Designing a nanobody against a serine hydrolase

The target is a serine hydrolase family protein from Hyphomicrobiales.

Target sequence: MAISDIDVLVAPGWKGGDKDTWHAGWIEKLPHARRVEQRDFETPTLSDWTDEIEKQILLSERPVALVGHSLGALTIAHMADALAKLPVIAAFLVTPPELDGPSTIGPMLTGFQSMPTDPLPVPSFLVASRTDPFASYEFAEACANAWGSELIDAGDAGHINSDSGHGPWPEGLLRFGVLLKRARANI

Starting nanobody, numbered sequentially along the chain: QVQLVESGGGLVQPGGSLRLSCAASGSTFDILLMGWYRQAPGKQRELVAHIFFFGYTDYADSVKGRFTISRDNAKNTVYLQMNSLKPEDTAVYYCNEESLSSSSTSSFGDGLYYSWGQGTQVTVSS

Computed backbone of the complex, before any changes:
């Protein structure tokens, strides 16, 4: 399975990410990669965000690999039941946030307050950072265990965005490639 | 152990072309990433181009538009087509491969395994 045989759907986080973040670069360089365009990146709701991801999967002409960053990764994780019925082959989940603690932003993130606990029906990687300001590493471990994801320790990598130096992200791309190879082996 | 065998280097005039080849053999079934680096005398080894097994490529700015990396998965071989060669392209060109160890930890940086070829000389002179 070559990268040209799949669609890559990128689900960015709250406020949509920035043009210098690694996933913007993947959209530019990968042959069939696009960003999931949410109606409102500033005041997300779980139902809006999962609905749009599902819609984009259904519009895809090829098997889909999902790439989620931050709130986008958490959104994908809420979709375990839906993904079992959709042409998705893999999920690459980067730095999902921990939203069930004390937070001044909880009311603005309608539906996101509960961690999803269902196993994902596809091969998945969860890439976590020891210095993520939005999640403890223990939260990432719990997510990986619940979702059946392979947990990958990115070290002291902040939130894995442009502010943490992750414009170009060569090892992230290597790990995405390994995930795709495992998805191919399961076909 | 992966063994890398390079070929295709030589002497060429400015504006000329060369095609480097690197064949991988050994116990590694699928090579995840292959690439070309170069080292001119007195300089550090620098990335020229690399290609992932799924076809994603990346190039140094100094070679974009002139060099093309490609891969033949059936032969487990990577190629570097070098066009419009300049004297500043003169260097020893090294093939490498990168893989993750099957016994590695699930940590970035850990378990990366590198193999290097012995290098092939490219000389661009009038």
């Amino acid at each position: 399975m070559a990268i040209s045989d799949i669609d890559v759907l990128v689900a960015p986080g709250w406020k949509g990410g920035d043009k210098d973040t690694w996933h913007a670069g993947w959209i530019e360089k990968l042959p069939h990669a696009r960003r999931v365009e949410q109606r409102d990146f500033e005041t997300p709701t779980l139902s809006d965000w999962t609905d749009e991801i599902e819609k984009q999967i259904l519009l895809s002409e090829r098997p889909v690999a999902l790439v989620g960053h931050s709130l986008g990764a958490l959104t994908i994780a809420h979709m375990a039941d839906a993904l079992a019925k959709l042409p998705v082959i893999a999920a690459f989940l980067v730095t999902p946030p921990e939203l069930d603690g004390p937070s001044t932003i909880g009311p603005m993130l309608t539906g996101f307050q509960s961690m999803p606990t269902d196993p994902l029906p596809v091969p998945s990687f969860l890439v976590a950072s020891r210095t993520d300001p939005f999640a403890s590493y223990e939260f990432a471990e719990a997510c990986a265990n619940a979702w059946g994801s392979e947990l990958i320790d990115a070290g002291d990598a902040g939130h894995i965005n442009s502010d943490s130096g992750h414009g170009p992200w060569p090892e992230g791309l290597l790990r995405f490639g390994v995930l795709l190879k495992r998805a191919r082996a399961n076909i | 152990q992966v063994q890398l065998v390079e070929s295709g280097g030589g002497l060429v005039q400015p504006g000329g072309s060369l095609r480097l080849s690197c064949a991988a053999s050994g116990s590694t079934f699928d090579i995840l990433l292959m690439g070309w680096y170069r080292q001119a005398p007195g300089k550090q080894r620098e990335l020229v181009a690399h290609i992932f097994f799924f076809g994603y490529t990346d190039y140094a700015d100094s070679v974009k538009g002139r060099f093309t990396i490609s891969r033949d998965n059936a032969k487990n071989t990577v190629y570097l087509q070098m066009n419009s060669l300049k004297p500043e392209d003169t260097a020893v060109y090294y093939c490498n491969e990168e893989s993750l160890s099957s016994s590695s930890t699930s940590s970035f940086g850990d378990g990366l395994y590198y193999s290097w070829g012995q290098g092939t000389q490219v000389t661009v002179s009038s």

All structures and mutation effects here are inferred from computed predictions, not measured.

Q: Round 1 tries F53Y in CDR2, where the binder's Phe53 rests against target Gly177 and Lys181. What does adding a hydroxyl do?

A: It is predicted to impair binding, so the starting design stays. The variant cannot be placed reliably on the target. Possibly this helix surface offers the hydroxyl no partner.

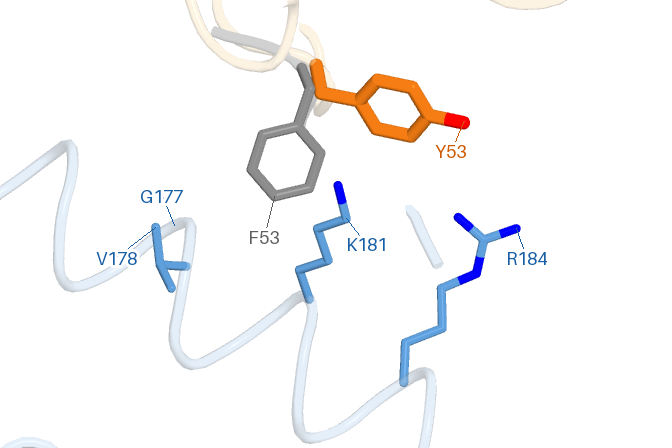
F53Y overlaid on the earlier pose near target Gly177, Val178 and Lys181, with the old side chain gray, the new one orange and target residues blue. In every panel, a dashed line is a polar contact in that particular model; the text follows the consensus of the predictions, so the two can differ.

Q: Round 2 combines S102A, T105V and G109K in CDR3. Ser102 and Thr105 have no lasting contacts, while Gly109's backbone hydrogen-bonds to target Glu171. How does the trio fare?

A: It comes out ahead in the prediction and is carried forward. Val105 meets target Phe125 and Val178, and its backbone bonds to Arg175. Ala102 and Lys109 hold no contacts. Valine's greasier surface plausibly helps, though no mutation is isolated.

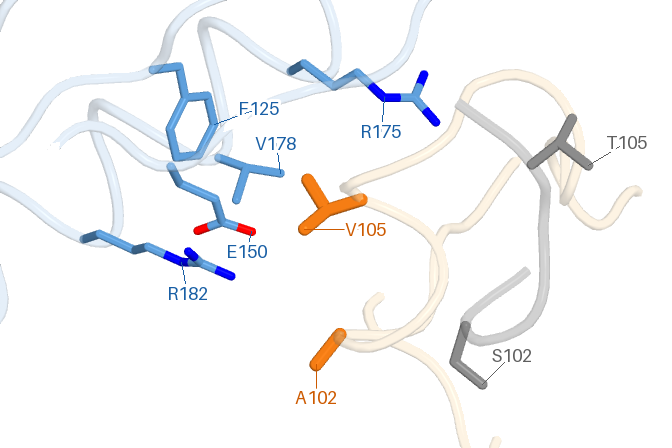
T105V and S102A near target Phe125, Arg175 and Val178, with the old binder overlaid on the new pose.

Q: Round 3 makes F53Y, L100E and V105Y. Phe53 touches target Gly177 and Lys181, Leu100 leans on Arg175, and Val105 lies against Phe125 and Val178. What follows?

A: The set is expected to reduce affinity sharply and is dropped. No dependable pose emerges. F53Y is already unfavorable alone, and the other two may compound it by disturbing nonpolar packing.

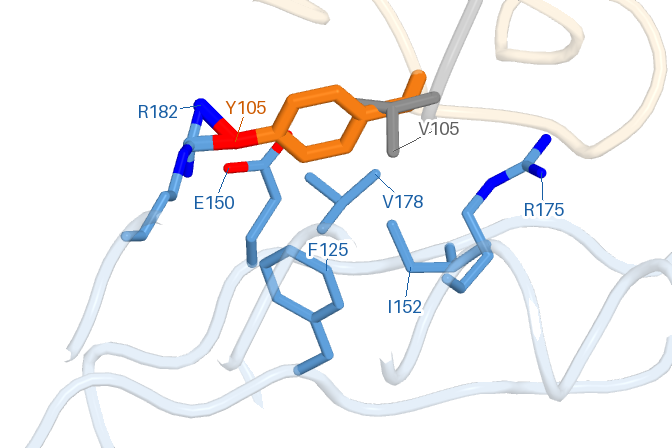
V105Y near target Phe125, Ile152, Arg175 and Val178.

Q: Round 4 tests S106G. Ser106 forms a backbone-to-backbone hydrogen bond with target Asp153. Does its side chain matter?

A: Predicted binding is essentially unchanged, and serine stays. Gly106 keeps the bond, which needs no side chain, although the binder's Phe54 loses a backbone bond to target Ile3.

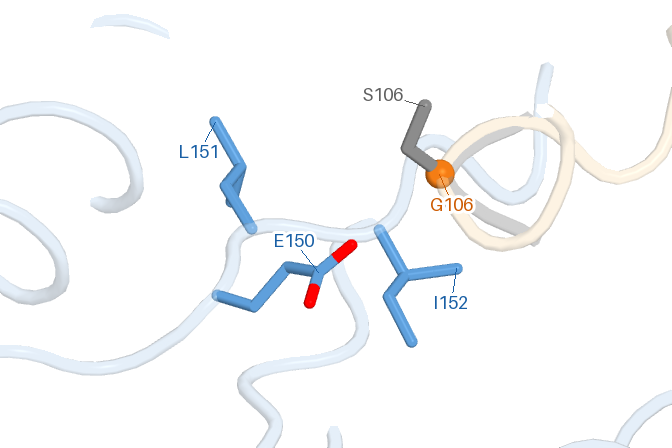
S106G beside target Glu150, Leu151 and Ile152.

Q: Round 5 makes L32T in CDR1, where Leu32 packs against target Leu174. What does a smaller, more polar residue do?

A: It is predicted to stabilize the complex greatly and joins the best design so far. Thr32 only grazes Leu174, but the binder's Phe53 trades target Lys181 for Leu174 and Val178. The shorter side chain may let that ring settle onto the hydrophobic helix face.

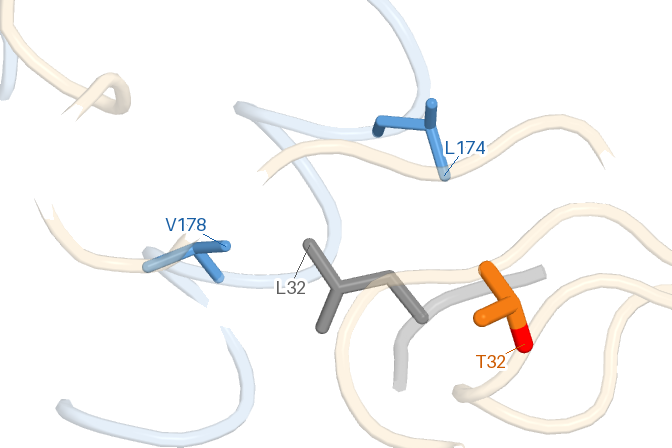
L32T near target Leu174 and Val178.

Q: Round 6 combines S106G, G111D and Y114W in CDR3. Ser106 bonds to target Asp153, Gly111 brushes Glu171, and Tyr114 has no regular partner. What is the effect?

A: The variant comes out far behind in the prediction and is discarded. Gly106 keeps its bond, Asp111 forms a salt bridge with target Arg175, and Trp114 finds no partner. However, the binder's Ser104 loses its bond to Arg175, and Phe53 and Leu112 lose helix contacts. Since S106G was neutral earlier, the other two are likelier causes.

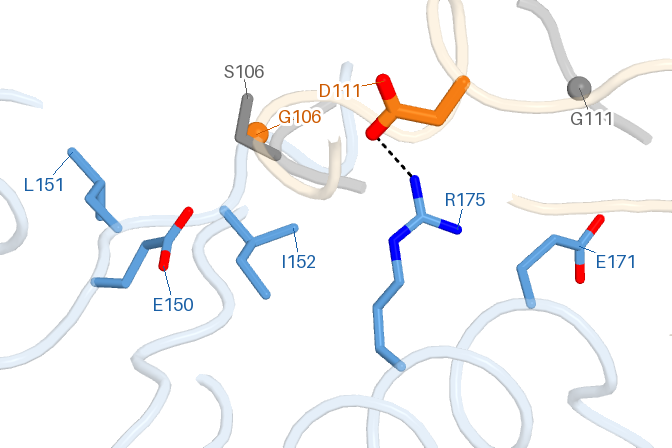
S106G and G111D near target Ile152, Glu171 and Arg175.

Q: Round 7 tries F53W, G55R and L112Y. Phe53 covers target Leu174, Gly177 and Val178, Gly55 skims Ile3, and Leu112 touches Glu171 and Leu174. How do larger residues fare?

A: Together they are predicted to impair binding severely, so none is kept. Trp53 loses Val178, Arg55 engages nothing consistently, and Tyr112 merely brushes Glu171. The extra bulk may spoil a close fit.

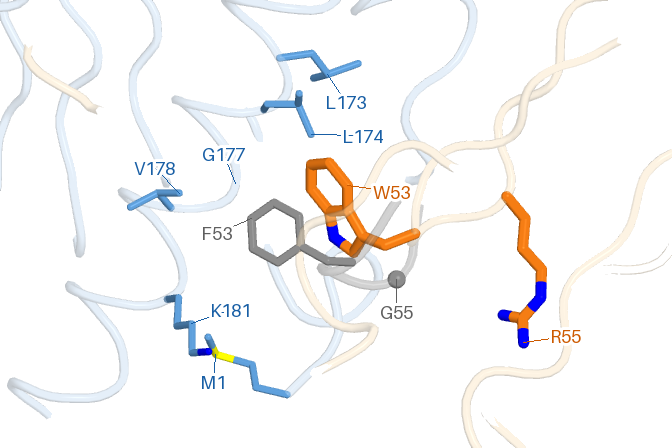
F53W and G55R near target Met1, Leu174, Gly177 and Val178.

Q: Round 8 makes F53Y, S106F and F108N. Phe53 sits on the target helix, and Ser106 and Phe108 bond to Asp153's backbone. Phe108 also contacts target Val127, Ile152, Ala154, Trp169, Glu171 and Arg175. What happens?

A: Expected affinity falls steeply, and the set is rejected. The binder shifts, Tyr53 loses its hold, Phe106 lies against target Glu150, and Asn108 scarcely reaches Asp153. Asparagine probably cannot fill the ring's largely hydrophobic pocket, though the other mutations may share the blame.

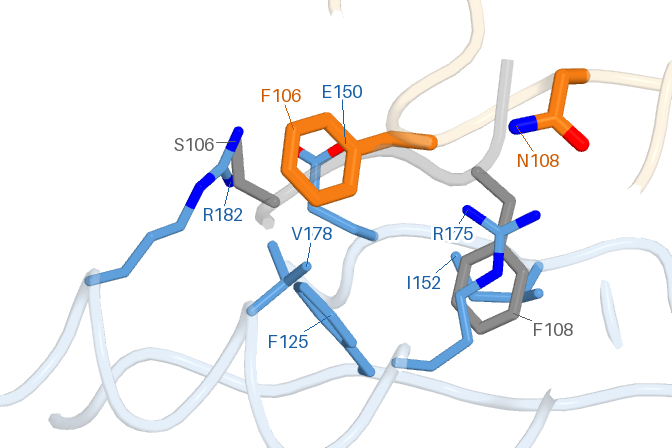
F108N and S106F near target Phe125, Glu150, Ile152 and Arg175, with the old binder overlaid on the new pose.

Q: Round 9 pairs T28I and L33I in CDR1. Thr28 has no stable contact, and Leu33 lightly touches target Pro170 and Leu174. What do two isoleucines do?

A: The pair is predicted to improve binding and is adopted. Ile33 packs against Leu174, while Ile28 stays unengaged. Better hydrophobic fit may outweigh losing the salt bridge from binder Asp30 to target Lys181, but neither mutation is tested alone.

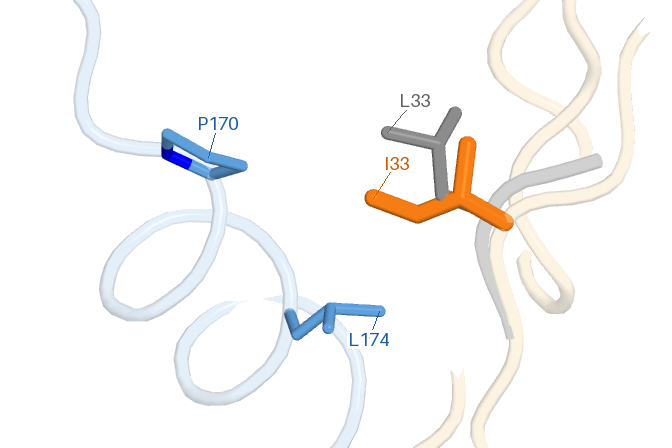
L33I near target Pro170 and Leu174.

Q: Round 10 combines Y56V, S107D and L112D. Tyr56 lies on target Lys29, Leu30 and Leu173, Ser107's backbone bonds to Arg175, and Leu112 meets Glu171 and Leu174. How does this compare?

A: It comes out behind in the prediction and is set aside. Val56 reaches target Ile3 and Leu30, Asp107 sits near the likewise negative Asp153, and Asp112 makes only glancing contacts. Repulsion and lost packing could both contribute.

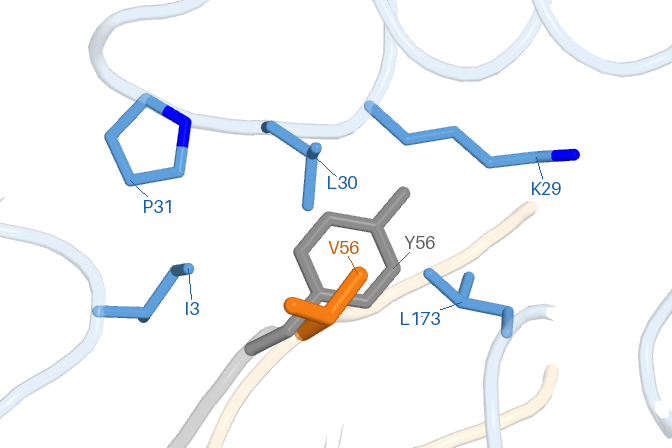
Y56V near target Ile3, Lys29, Leu30 and Leu173.

Q: Round 11 tries D58E and S106P. Asp58 forms a salt bridge with target Lys29, and Ser106 bonds to Asp153. What is the result?

A: The pair is predicted to destabilize the complex and is not retained. Pro106 preserves the backbone bond, but Glu58 hardly touches Lys29. The longer acid may misplace its charge, or proline may strain the loop.

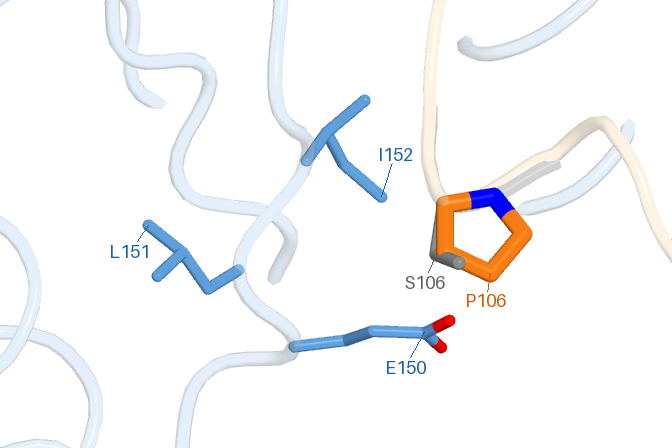
S106P beside target Glu150, Leu151 and Ile152.

Q: Round 12 makes S104V and S107H. Both serines hydrogen-bond through their backbones to target Arg175. Do their side chains matter?

A: These mutations are expected to reduce affinity greatly, so both serines stay. His107 keeps its bond and touches target Asp153, but Val104 loses its bond, and the binder's Leu112 leaves Glu171 and Leu174. Larger residues may reshape the loop.

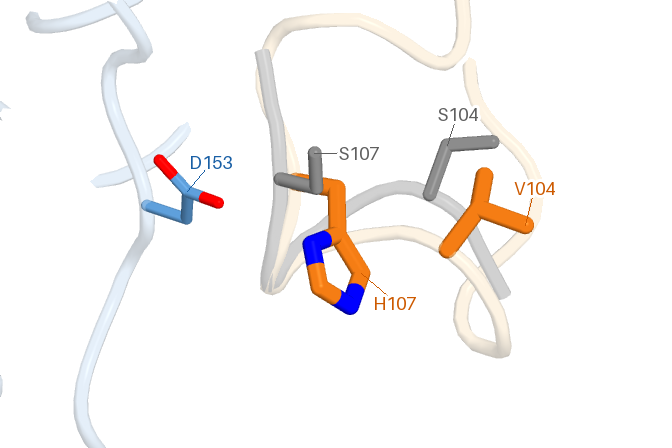
S107H and S104V, with target Asp153.

Q: Round 13 introduces I33Q, L100Q and S107P. Ile33 contacts target Leu174, Leu100 rests on Arg175, and Ser107 bonds to Arg175. How does the complex respond?

A: It is predicted to be strongly destabilized, and the set is dropped. With no trustworthy pose, contacts cannot explain why. Glutamines may weaken nonpolar packing, and proline restricts the backbone.

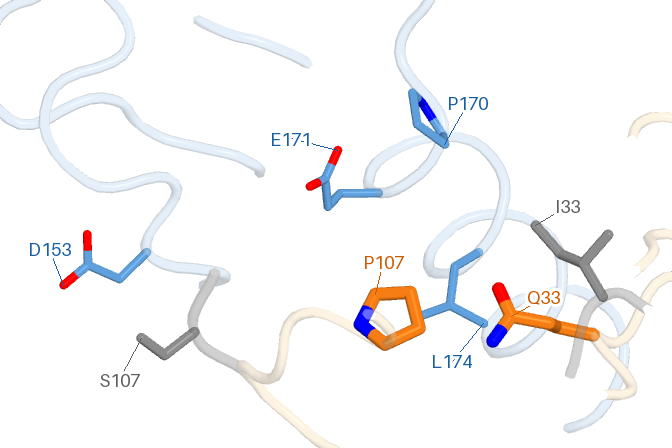
I33Q and S107P near target Asp153, Glu171 and Leu174.

Q: Round 14 pairs Y56W and S106N. Tyr56 touches target Lys29, Leu30 and Leu173, while Ser106 bonds to Asp153. What changes?

A: The pair lands far behind in the prediction and is discarded. Asn106 keeps its bond and adds one to target Glu150, but Trp56 retains only Lys29. The binder's Ile31, Phe52 and Phe53 each lose a helix contact, suggesting that the new bond cannot repay lost packing.

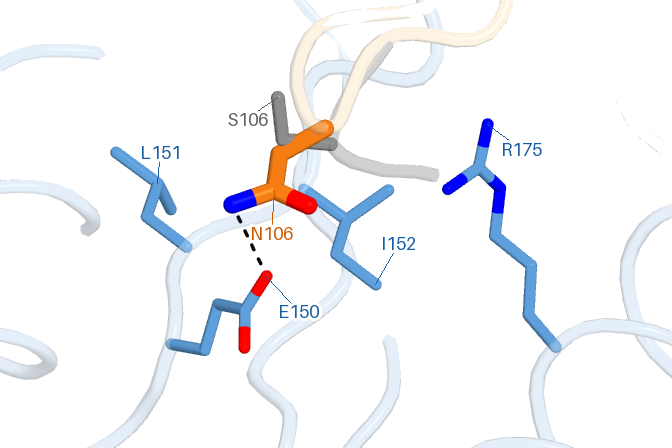
S106N near target Glu150, Ile152 and Arg175.

Q: Round 15 tries I31Y and G55F. Ile31 packs against target Leu174 and Val178, and Gly55 just reaches Ile3. What do aromatic rings do here?

A: They are predicted to impair binding heavily and are not kept. Tyr31 moves to target Gly177 and Leu180 and bonds to Met1's backbone, while Phe55 meets Pro31. The binder's Phe53 loses Leu174 and Val178, perhaps through crowding.

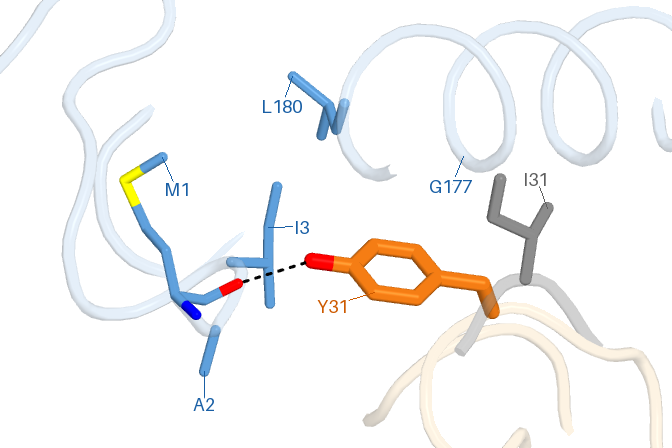
I31Y near target Met1, Gly177 and Leu180, with the old binder overlaid on the new pose.

The best design overall comes from round 9 and carries T28I, L32T, L33I, S102A, T105V and G109K. It comes out far ahead of the start in the prediction, with a confidently modelled interface.

Final sequence: QVQLVESGGGLVQPGGSLRLSCAASGSIFDITIMGWYRQAPGKQRELVAHIFFFGYTDYADSVKGRFTISRDNAKNTVYLQMNSLKPEDTAVYYCNEESLSASSVSSFKDGLYYSWGQGTQVTVSS

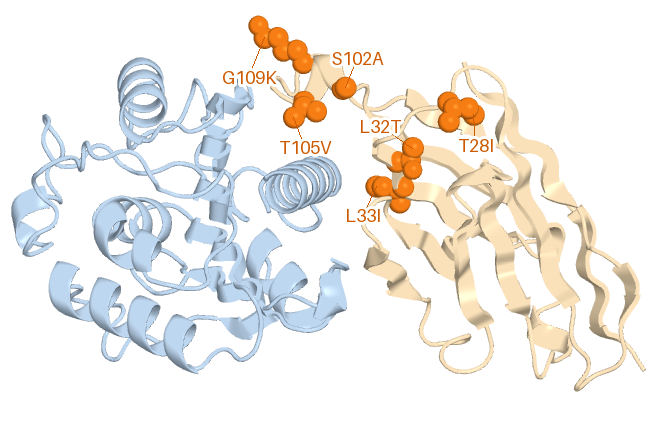
The final complex, with the target pale blue, the binder pale orange and side chains that differ from the start as orange spheres.

The predictions favor close hydrophobic coverage of the target helix around Leu173, Leu174, Gly177 and Val178. The binder supplies it with Ile31, Ile33, Phe52, Phe53, Phe54 and Leu112, helped by the smaller threonine at 32. In CDR3, they favor Val105 against target Phe125 and Val178, Phe108 in the pocket by Ile152 and Trp169, and small residues at 104, 106 and 107 whose backbones bond to Arg175 or Asp153. Binder Tyr56 and Asp58 hold target Lys29.

The predictions disfavor tyrosine at binder position 53. Judging from combined mutations only, they also discourage extra bulk at 31, 53, 55 and 56, polar replacements for hydrophobic contacts, and negative charge near target Asp153.